# Mutating a minibinder against a MaoC domain dehydratase

The target was a MaoC domain protein dehydratase from Alphaproteobacteria.

Target sequence: MRYFDDFVVGERHDIPATYEMTKDEIVSFASKWDPQPFHVDEAAAAKSIYGTLTACGTHIQAVVLFLAARLPEETAVIGALGYDEVRFHKAAKLGDTLRLVIECIETKPSSSKPDRSVVKNRHILMNQSDETIFTQTTTLLIARKA

Starting binder: DDWEFENQEDFDEFARRQKQGYQQMMRMFQEFAEHARQNGGNPEPYRAIQQYQRRWYRNFQDFARRYYQ

Predicted complex (target, then binder):
């Protein structure tokens, strides 16, 4: 279990899991949640600026949650306080293999509550060519070890 | 320092929101998994997210029990 005091600004975790963007995954997800032609129809996607099927934004965010859950050591998260600087940098395309890096960018100890403090982490989702697909900053309330 | 909770009412509201968010996330990822299963996708990533959410919510409940000490 990682507690607040185990976090070091600048630490980097390469998540030991990947996610494959297959046609079935892209179309299945988008057919319910964001059924734009370029997410569900290969012919329409071929005419798009991306030239192939792409995953919808909600699908990308779910992949980030899935990959973040594969962090080897459990963290004493009390709650997520917010998400900031959410950016879609490149499309996640049919055939992409996605991987996640989590970087600690800030720790803010509580001066008045010794059992908890705040950590900001950067999520960086990349494809097989190390191109950045999606980034966000998470703000987490983390327990301190008694 | 919105998370420092000045009184019991503030903490009760935070806890209510955490429970509501947990229940919504569990329901949503159950729907994602079932839709994937029925439509040629893979349900396992969404089930893994649900398992992670259960662990997180247990940790929150443990924290909440200690808040009143």
């Amino acid at each position: 279990m990682r507690y607040f005091d185990d976090f070091v600004v600048g630490e980097r975790h390469d998540i030991p899991a990947t996610y494959e963007m297959t046609k079935d995954e892209i179309v299945s997800f988008a057919s319910k949640w964001d059924p734009q032609p370029f997410h569900v129809d290969e012919a329409a996607a071929a005419k798009s600026i991306y030239g192939t099927l792409t995953a919808c934004g909600t699908h990308i965010q779910a992949v980030v949650l899935f990959l973040a859950a594969r962090l080897p050591e459990e963290t004493a998260v009390i709650g997520a306080l917010g998400y900031d600087e959410v950016r879609f940098h490149k499309a996640a395309k049919l055939g992409d293999t996605l991987r996640l890096v989590i970087e600690c960018i800030e720790t803010k100890p509580s001066s008045s509550k010794p059992d908890r403090s705040v950590v900001k982490n950067r999520h960086i989702l990349m494809n097989q060519s190390d191109e950045t697909i999606f980034t966000q900053t998470t703000t987490l309330l983390i327990a301190r070890k008694a | 320092d919105d998370w420092e909770f000045e009184n019991q009412e503030d903490f009760d509201e935070f806890a209510r929101r955490q429970k509501q968010g947990y229940q919504q996330m569990m329901r949503m990822f159950q729907e994602f998994a079932e839709h994937a299963r029925q439509n040629g996708g893979n349900p396992e990533p969404y089930r893994a997210i649900q398992q992670y959410q259960r662990r997180w919510y247990r940790n929150f409940q443990d924290f909440a029990r200690r808040y009143y000490q």

All structures and effects on binding described here were computed predictions, not measurements.

1. The binder mutation F63->T was expected to reduce affinity sharply relative to the starting design, the first reference. In the binder's second helix, F63 had rested against the target's I78 and R116. With threonine, the binder could not be placed reliably, probably because this short, polar side chain could not cover the same surface as the ring.

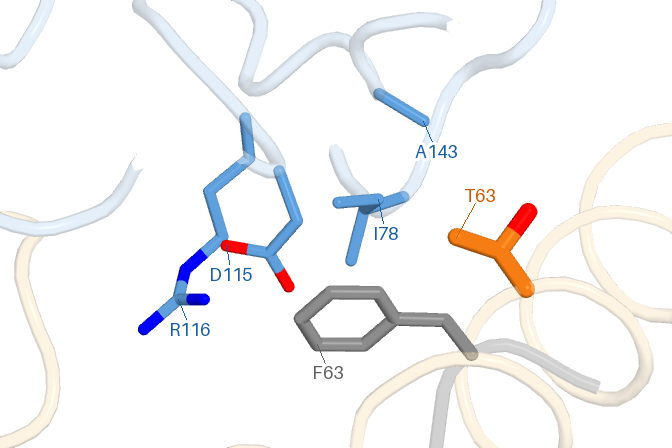
F63->T beside the target's I78, D115 and R116, with the old side chain in gray, the new one in orange and target residues in blue. Throughout, dashed lines are the polar contacts of just the one model drawn; the description keeps to bonds found in a majority of the models.

2. F14->I, in the first helix, underperformed the reference by a wide margin in silico. The phenylalanine had only grazed the target's L81 and L141, yet replacing it left the binding pose uncertain. So light a contact hardly explained the loss, and the ring may also have supported the binder's own fold.

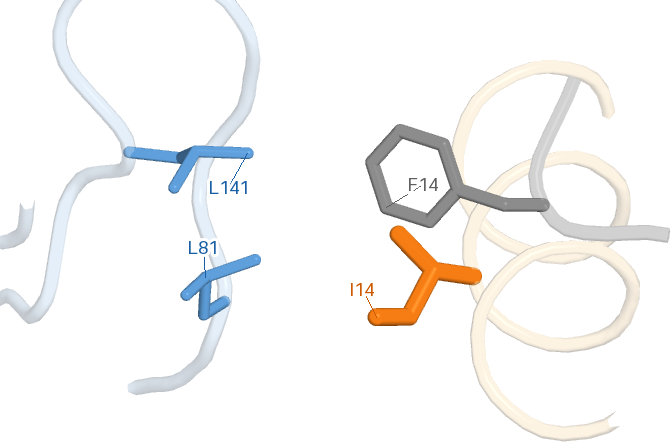
F14->I near the target's L81 and L141.

3. At the same position, F14->T was also expected to reduce affinity greatly. Again no dependable pose emerged. Threonine and isoleucine differ in polarity, but both are smaller than phenylalanine and branch next to the backbone, which suggested that size or shape mattered near the target's L81 and L141.

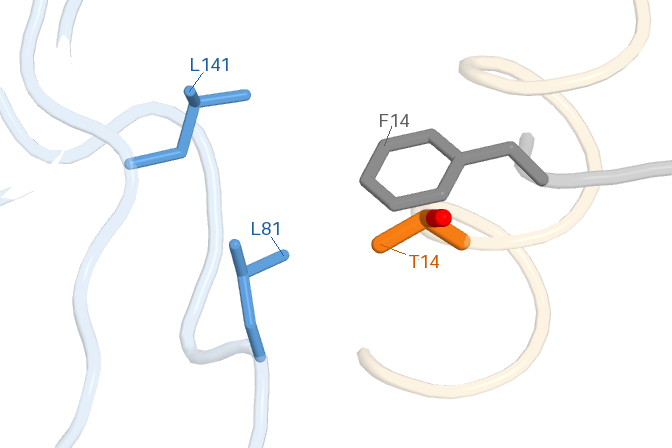
F14->T with the target's L81 and L141.

4. Y67->F strongly outperformed the reference in silico. Near the end of the second helix, tyrosine had made no consistent contact with the target, whereas phenylalanine lay against the target's D115. Removing the hydroxyl may have let the ring settle closer without burying a polar group. This design became the reference.

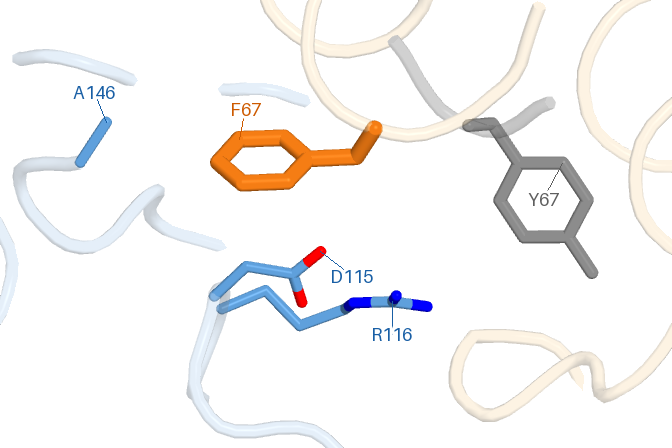
Y67->F alongside the target's D115, R116 and A146.

5. A large drop in affinity was predicted for G21->F. Neither residue at this first-helix position made lasting contact with the target, but elsewhere the binder's R55 lost its packing against the target's E74. A ring in place of glycine may have crowded the binder's helices and shifted them.

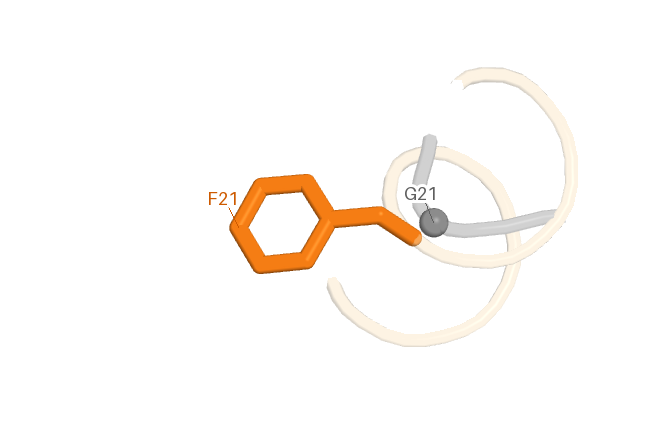
G21->F, with no target residue close enough to be drawn.

6. With M28->F, the binder underperformed badly in silico. This first-helix position had no stable contact with the target before or after, so the contacts offered no explanation. Flexible methionine may simply have fitted within the binder better than a rigid ring.

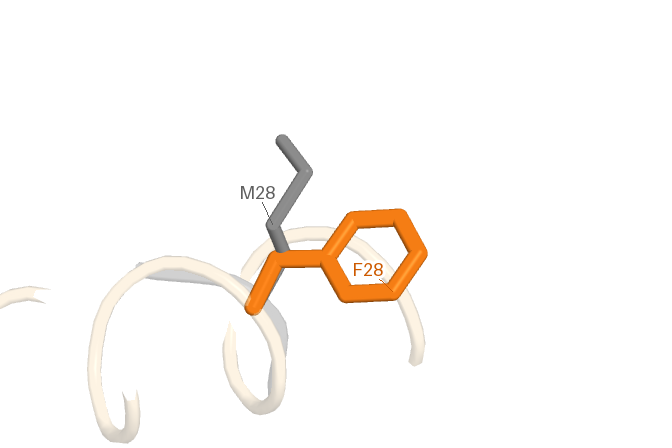
M28->F, with no target residue within drawing range.

7. F5->G, in the binder's opening loop, was expected to reduce affinity severely. F5 had leaned on the target's R116, and the glycine design lacked a credible pose. Glycine removes the side chain and frees the backbone, and either change could have loosened this loop from the target.

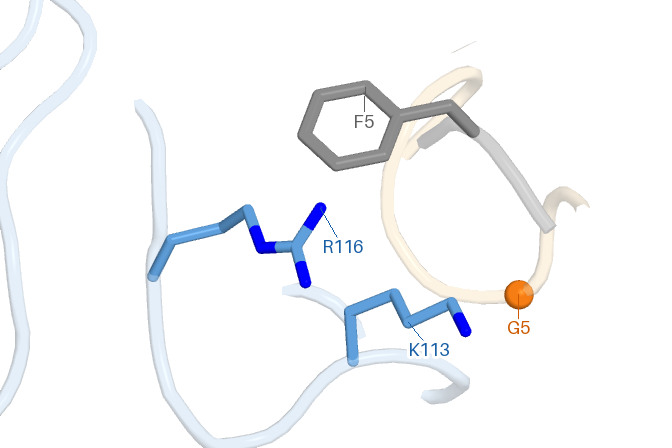
F5->G laid onto the earlier design's pose, near the target's K113 and R116.

8. The mutation A48->I was expected to enhance affinity. Both residues packed from the second helix against the target's F66, but the larger isoleucine plausibly covered more of that hydrophobic ring. It was carried forward with F67 in the new reference.

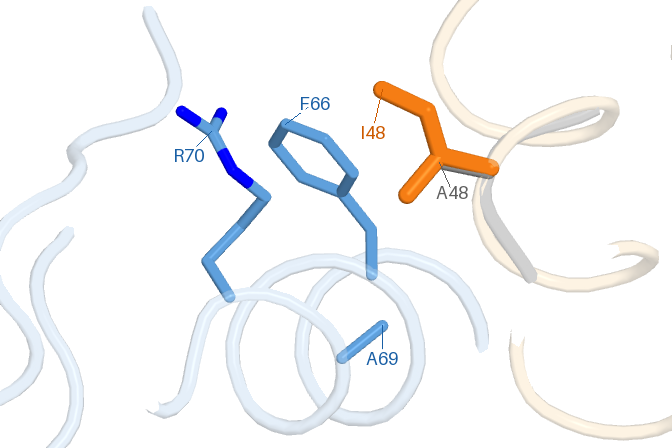
A48->I facing the target's F66, A69 and R70.

9. In silico, G41->D underperformed the reference heavily. G41, in the loop between the binder's helices, had brushed the target's E25 and S28, and with aspartate the pose became unreliable. The new negative charge may have been repelled by E25, or the turn may have needed backbone angles that come easily only to glycine.

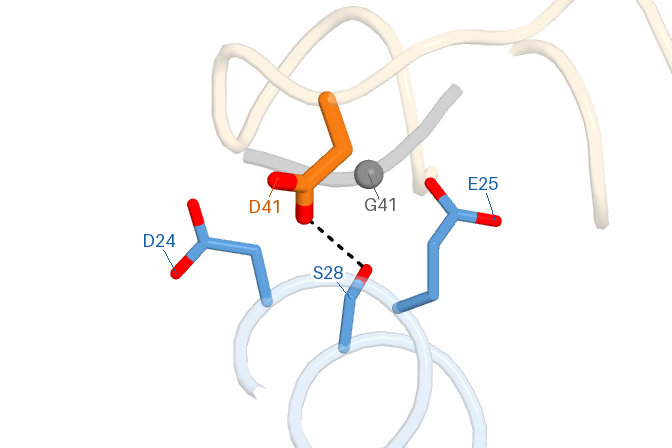
G41->D near the target's D24, E25 and S28.

10. E31->P was expected to reduce affinity. The glutamate had formed a salt bridge with the target's K32 and packed against its W33, while proline kept neither contact. Hydrogen bonds from the binder's W3, F5 and H35 also disappeared, although its W3, E4 and F29 gained packing contacts. Besides removing the charge, proline probably distorted the first helix, since it cannot donate a backbone hydrogen bond.

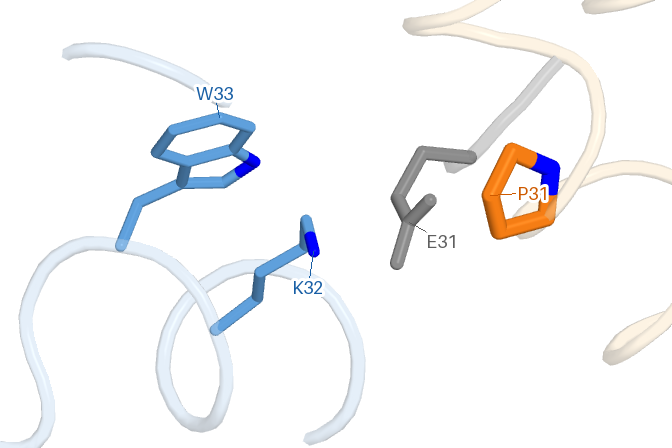
E31->P opposite the target's K32 and W33.

11. I48->L underperformed by a long way in silico. Leucine still touched the target's F66, but the distant salt bridge between the binder's E31 and the target's K32 was lost. The two side chains are isomers, so their different branching may have changed how the binder sat, though the contacts did little to explain so large an effect.

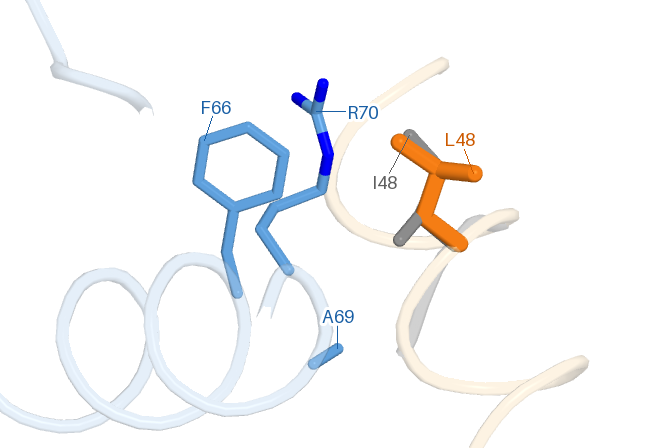
I48->L beside the target's F66, A69 and R70.

12. For P45->Q, the expectation was a steep reduction in affinity. Proline had packed on the target's F66 from the start of the second helix, and glutamine left the binder without a convincing placement. The compact, nonpolar ring likely suited both the aromatic surface and the first turn of a helix, where proline is well tolerated.

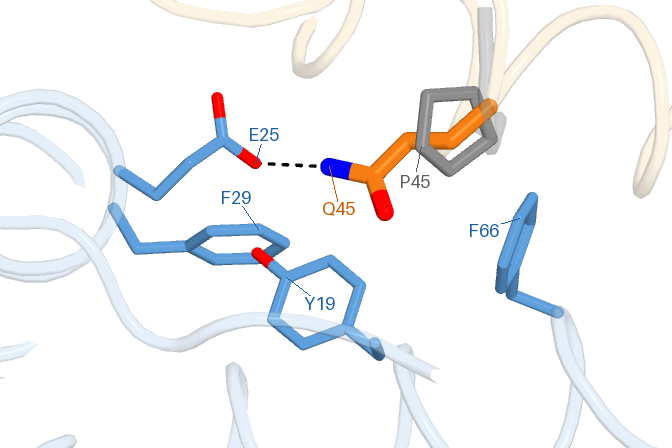
P45->Q among the target's Y19, E25, F29 and F66.

13. The design with I48->W greatly underperformed in silico. Where isoleucine had fitted against the target's F66, tryptophan gave no trustworthy pose and was probably too bulky. Taken with alanine and leucine, this pointed to a site that rewarded added volume only in a particular shape.

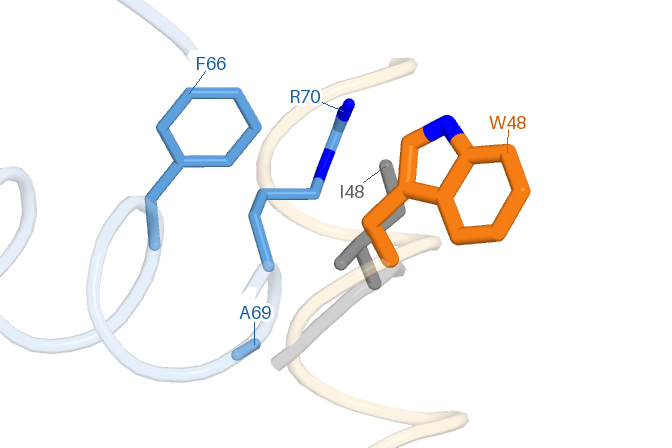
I48->W next to the target's F66, A69 and R70.

14. F60->L outperformed the reference in silico. Leucine kept this second-helix position packed on the target's I78, while the binder's opening loop rearranged. Its D1 gained a salt bridge with the target's K108, and its W3 and E4 gained packing on the target's S117 and S110, respectively. Backbone hydrogen bonds from the binder's W3 to the target's R116 and from its F5 to the target's K113 were lost. The smaller side chain may have allowed a better overall fit, and L60 joined I48 and F67 in the reference.

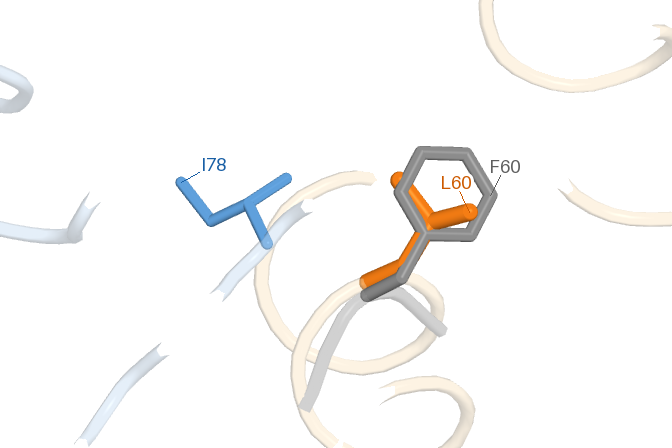
F60->L against the target's I78.

15. W56->R was expected to leave affinity essentially unchanged, so the reference kept tryptophan. From the second helix, W56 had touched the target's V77 and L140, whereas arginine reached only V77. The binder's Y52 also lost contact with the target's A68, and its N59 with the target's A76 and V77. Arginine's long hydrocarbon stem may have stood in for part of the ring, but it was unclear why these losses cost so little.

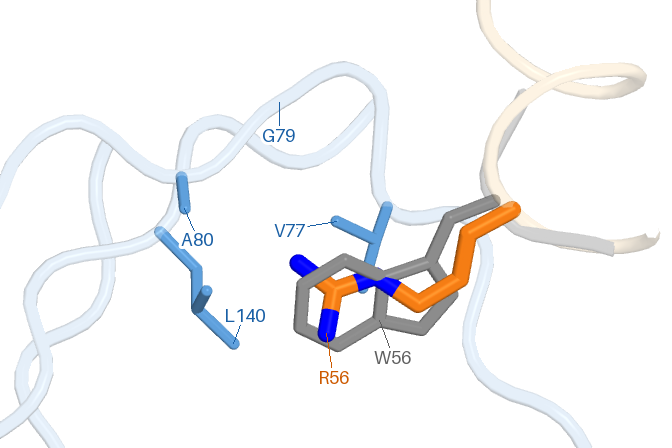
W56->R near the target's V77, G79, A80 and L140.

16. Lower affinity was predicted for L60->I. Isoleucine still met the target's I78, and the binder's W56 picked up the target's A80. However, the binder's D1, W3 and F5 lost their respective contacts with the target's K108, S117 and L141. Branching next to the backbone may have undone the fit that leucine allowed.

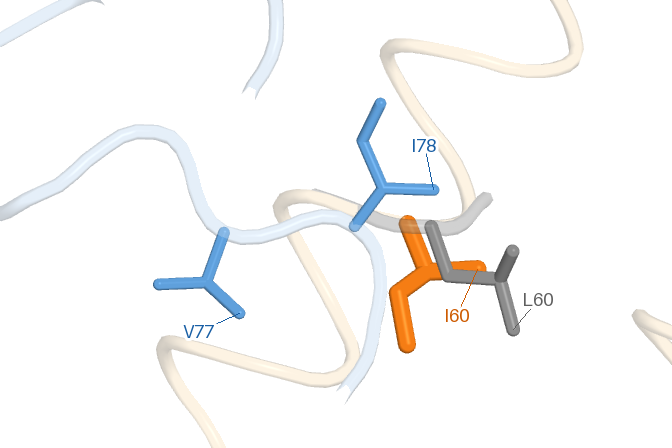
L60->I beside the target's V77 and I78.

17. N59->W underperformed drastically in silico. In the second helix, asparagine had hydrogen-bonded to the backbone of the target's T75 and V77 and packed against its A76. With tryptophan, no reliable complex was predicted. Because arginine at position 56 had been tolerated despite costing N59 some of these contacts, crowding by the large ring may have mattered as much as the missing amide.

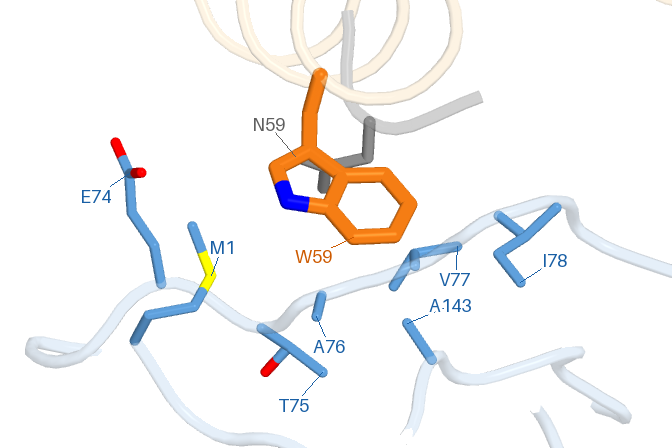
N59->W along the target's E74, T75, A76, V77 and I78.

The best binder overall was design 14, which combined Y67->F, A48->I and F60->L. It far outperformed the starting design in silico, and its interface was predicted with confidence.

Final binder: DDWEFENQEDFDEFARRQKQGYQQMMRMFQEFAEHARQNGGNPEPYRIIQQYQRRWYRNLQDFARRFYQ

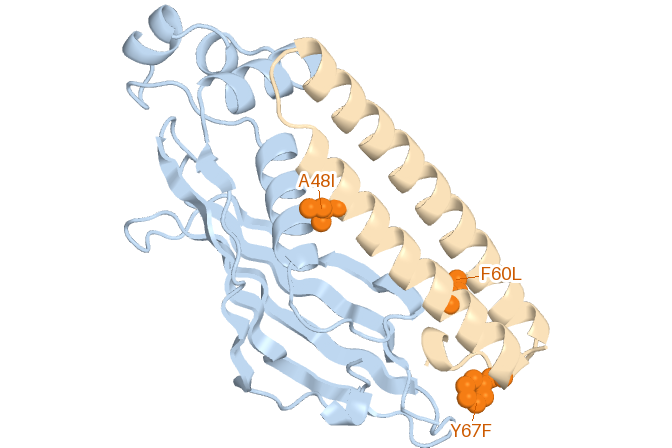
The whole final complex, with the target in pale blue, the binder in pale orange and the side chains that differ from the start as orange spheres.

For this target, the predictions favored nonpolar side chains of closely matched shape along the binder's second helix. The target's F66 was best served by the binder's P45 and I48, with I49 packing alongside. The region around the target's I78, D115 and R116 favored leucine at binder position 60 and phenylalanine at 63 and 67. A small polar residue, N59, suited the target's backbone at T75 and V77, while binder position 56 accepted either tryptophan or arginine.

Elsewhere in the binder, the predictions favored keeping the rings of F5 and F14, which ended up against the target's L141, along with E31 beside the target's K32 and W33. The binder's W3 and F32 also packed on the target, though neither was mutated. The predictions argued against large rings at binder positions 21, 28, 48 and 59, proline at 31 in the first helix, and aspartate in place of G41 near the target's E25. Even leucine and isoleucine were not interchangeable, with isoleucine preferred at 48 and leucine at 60.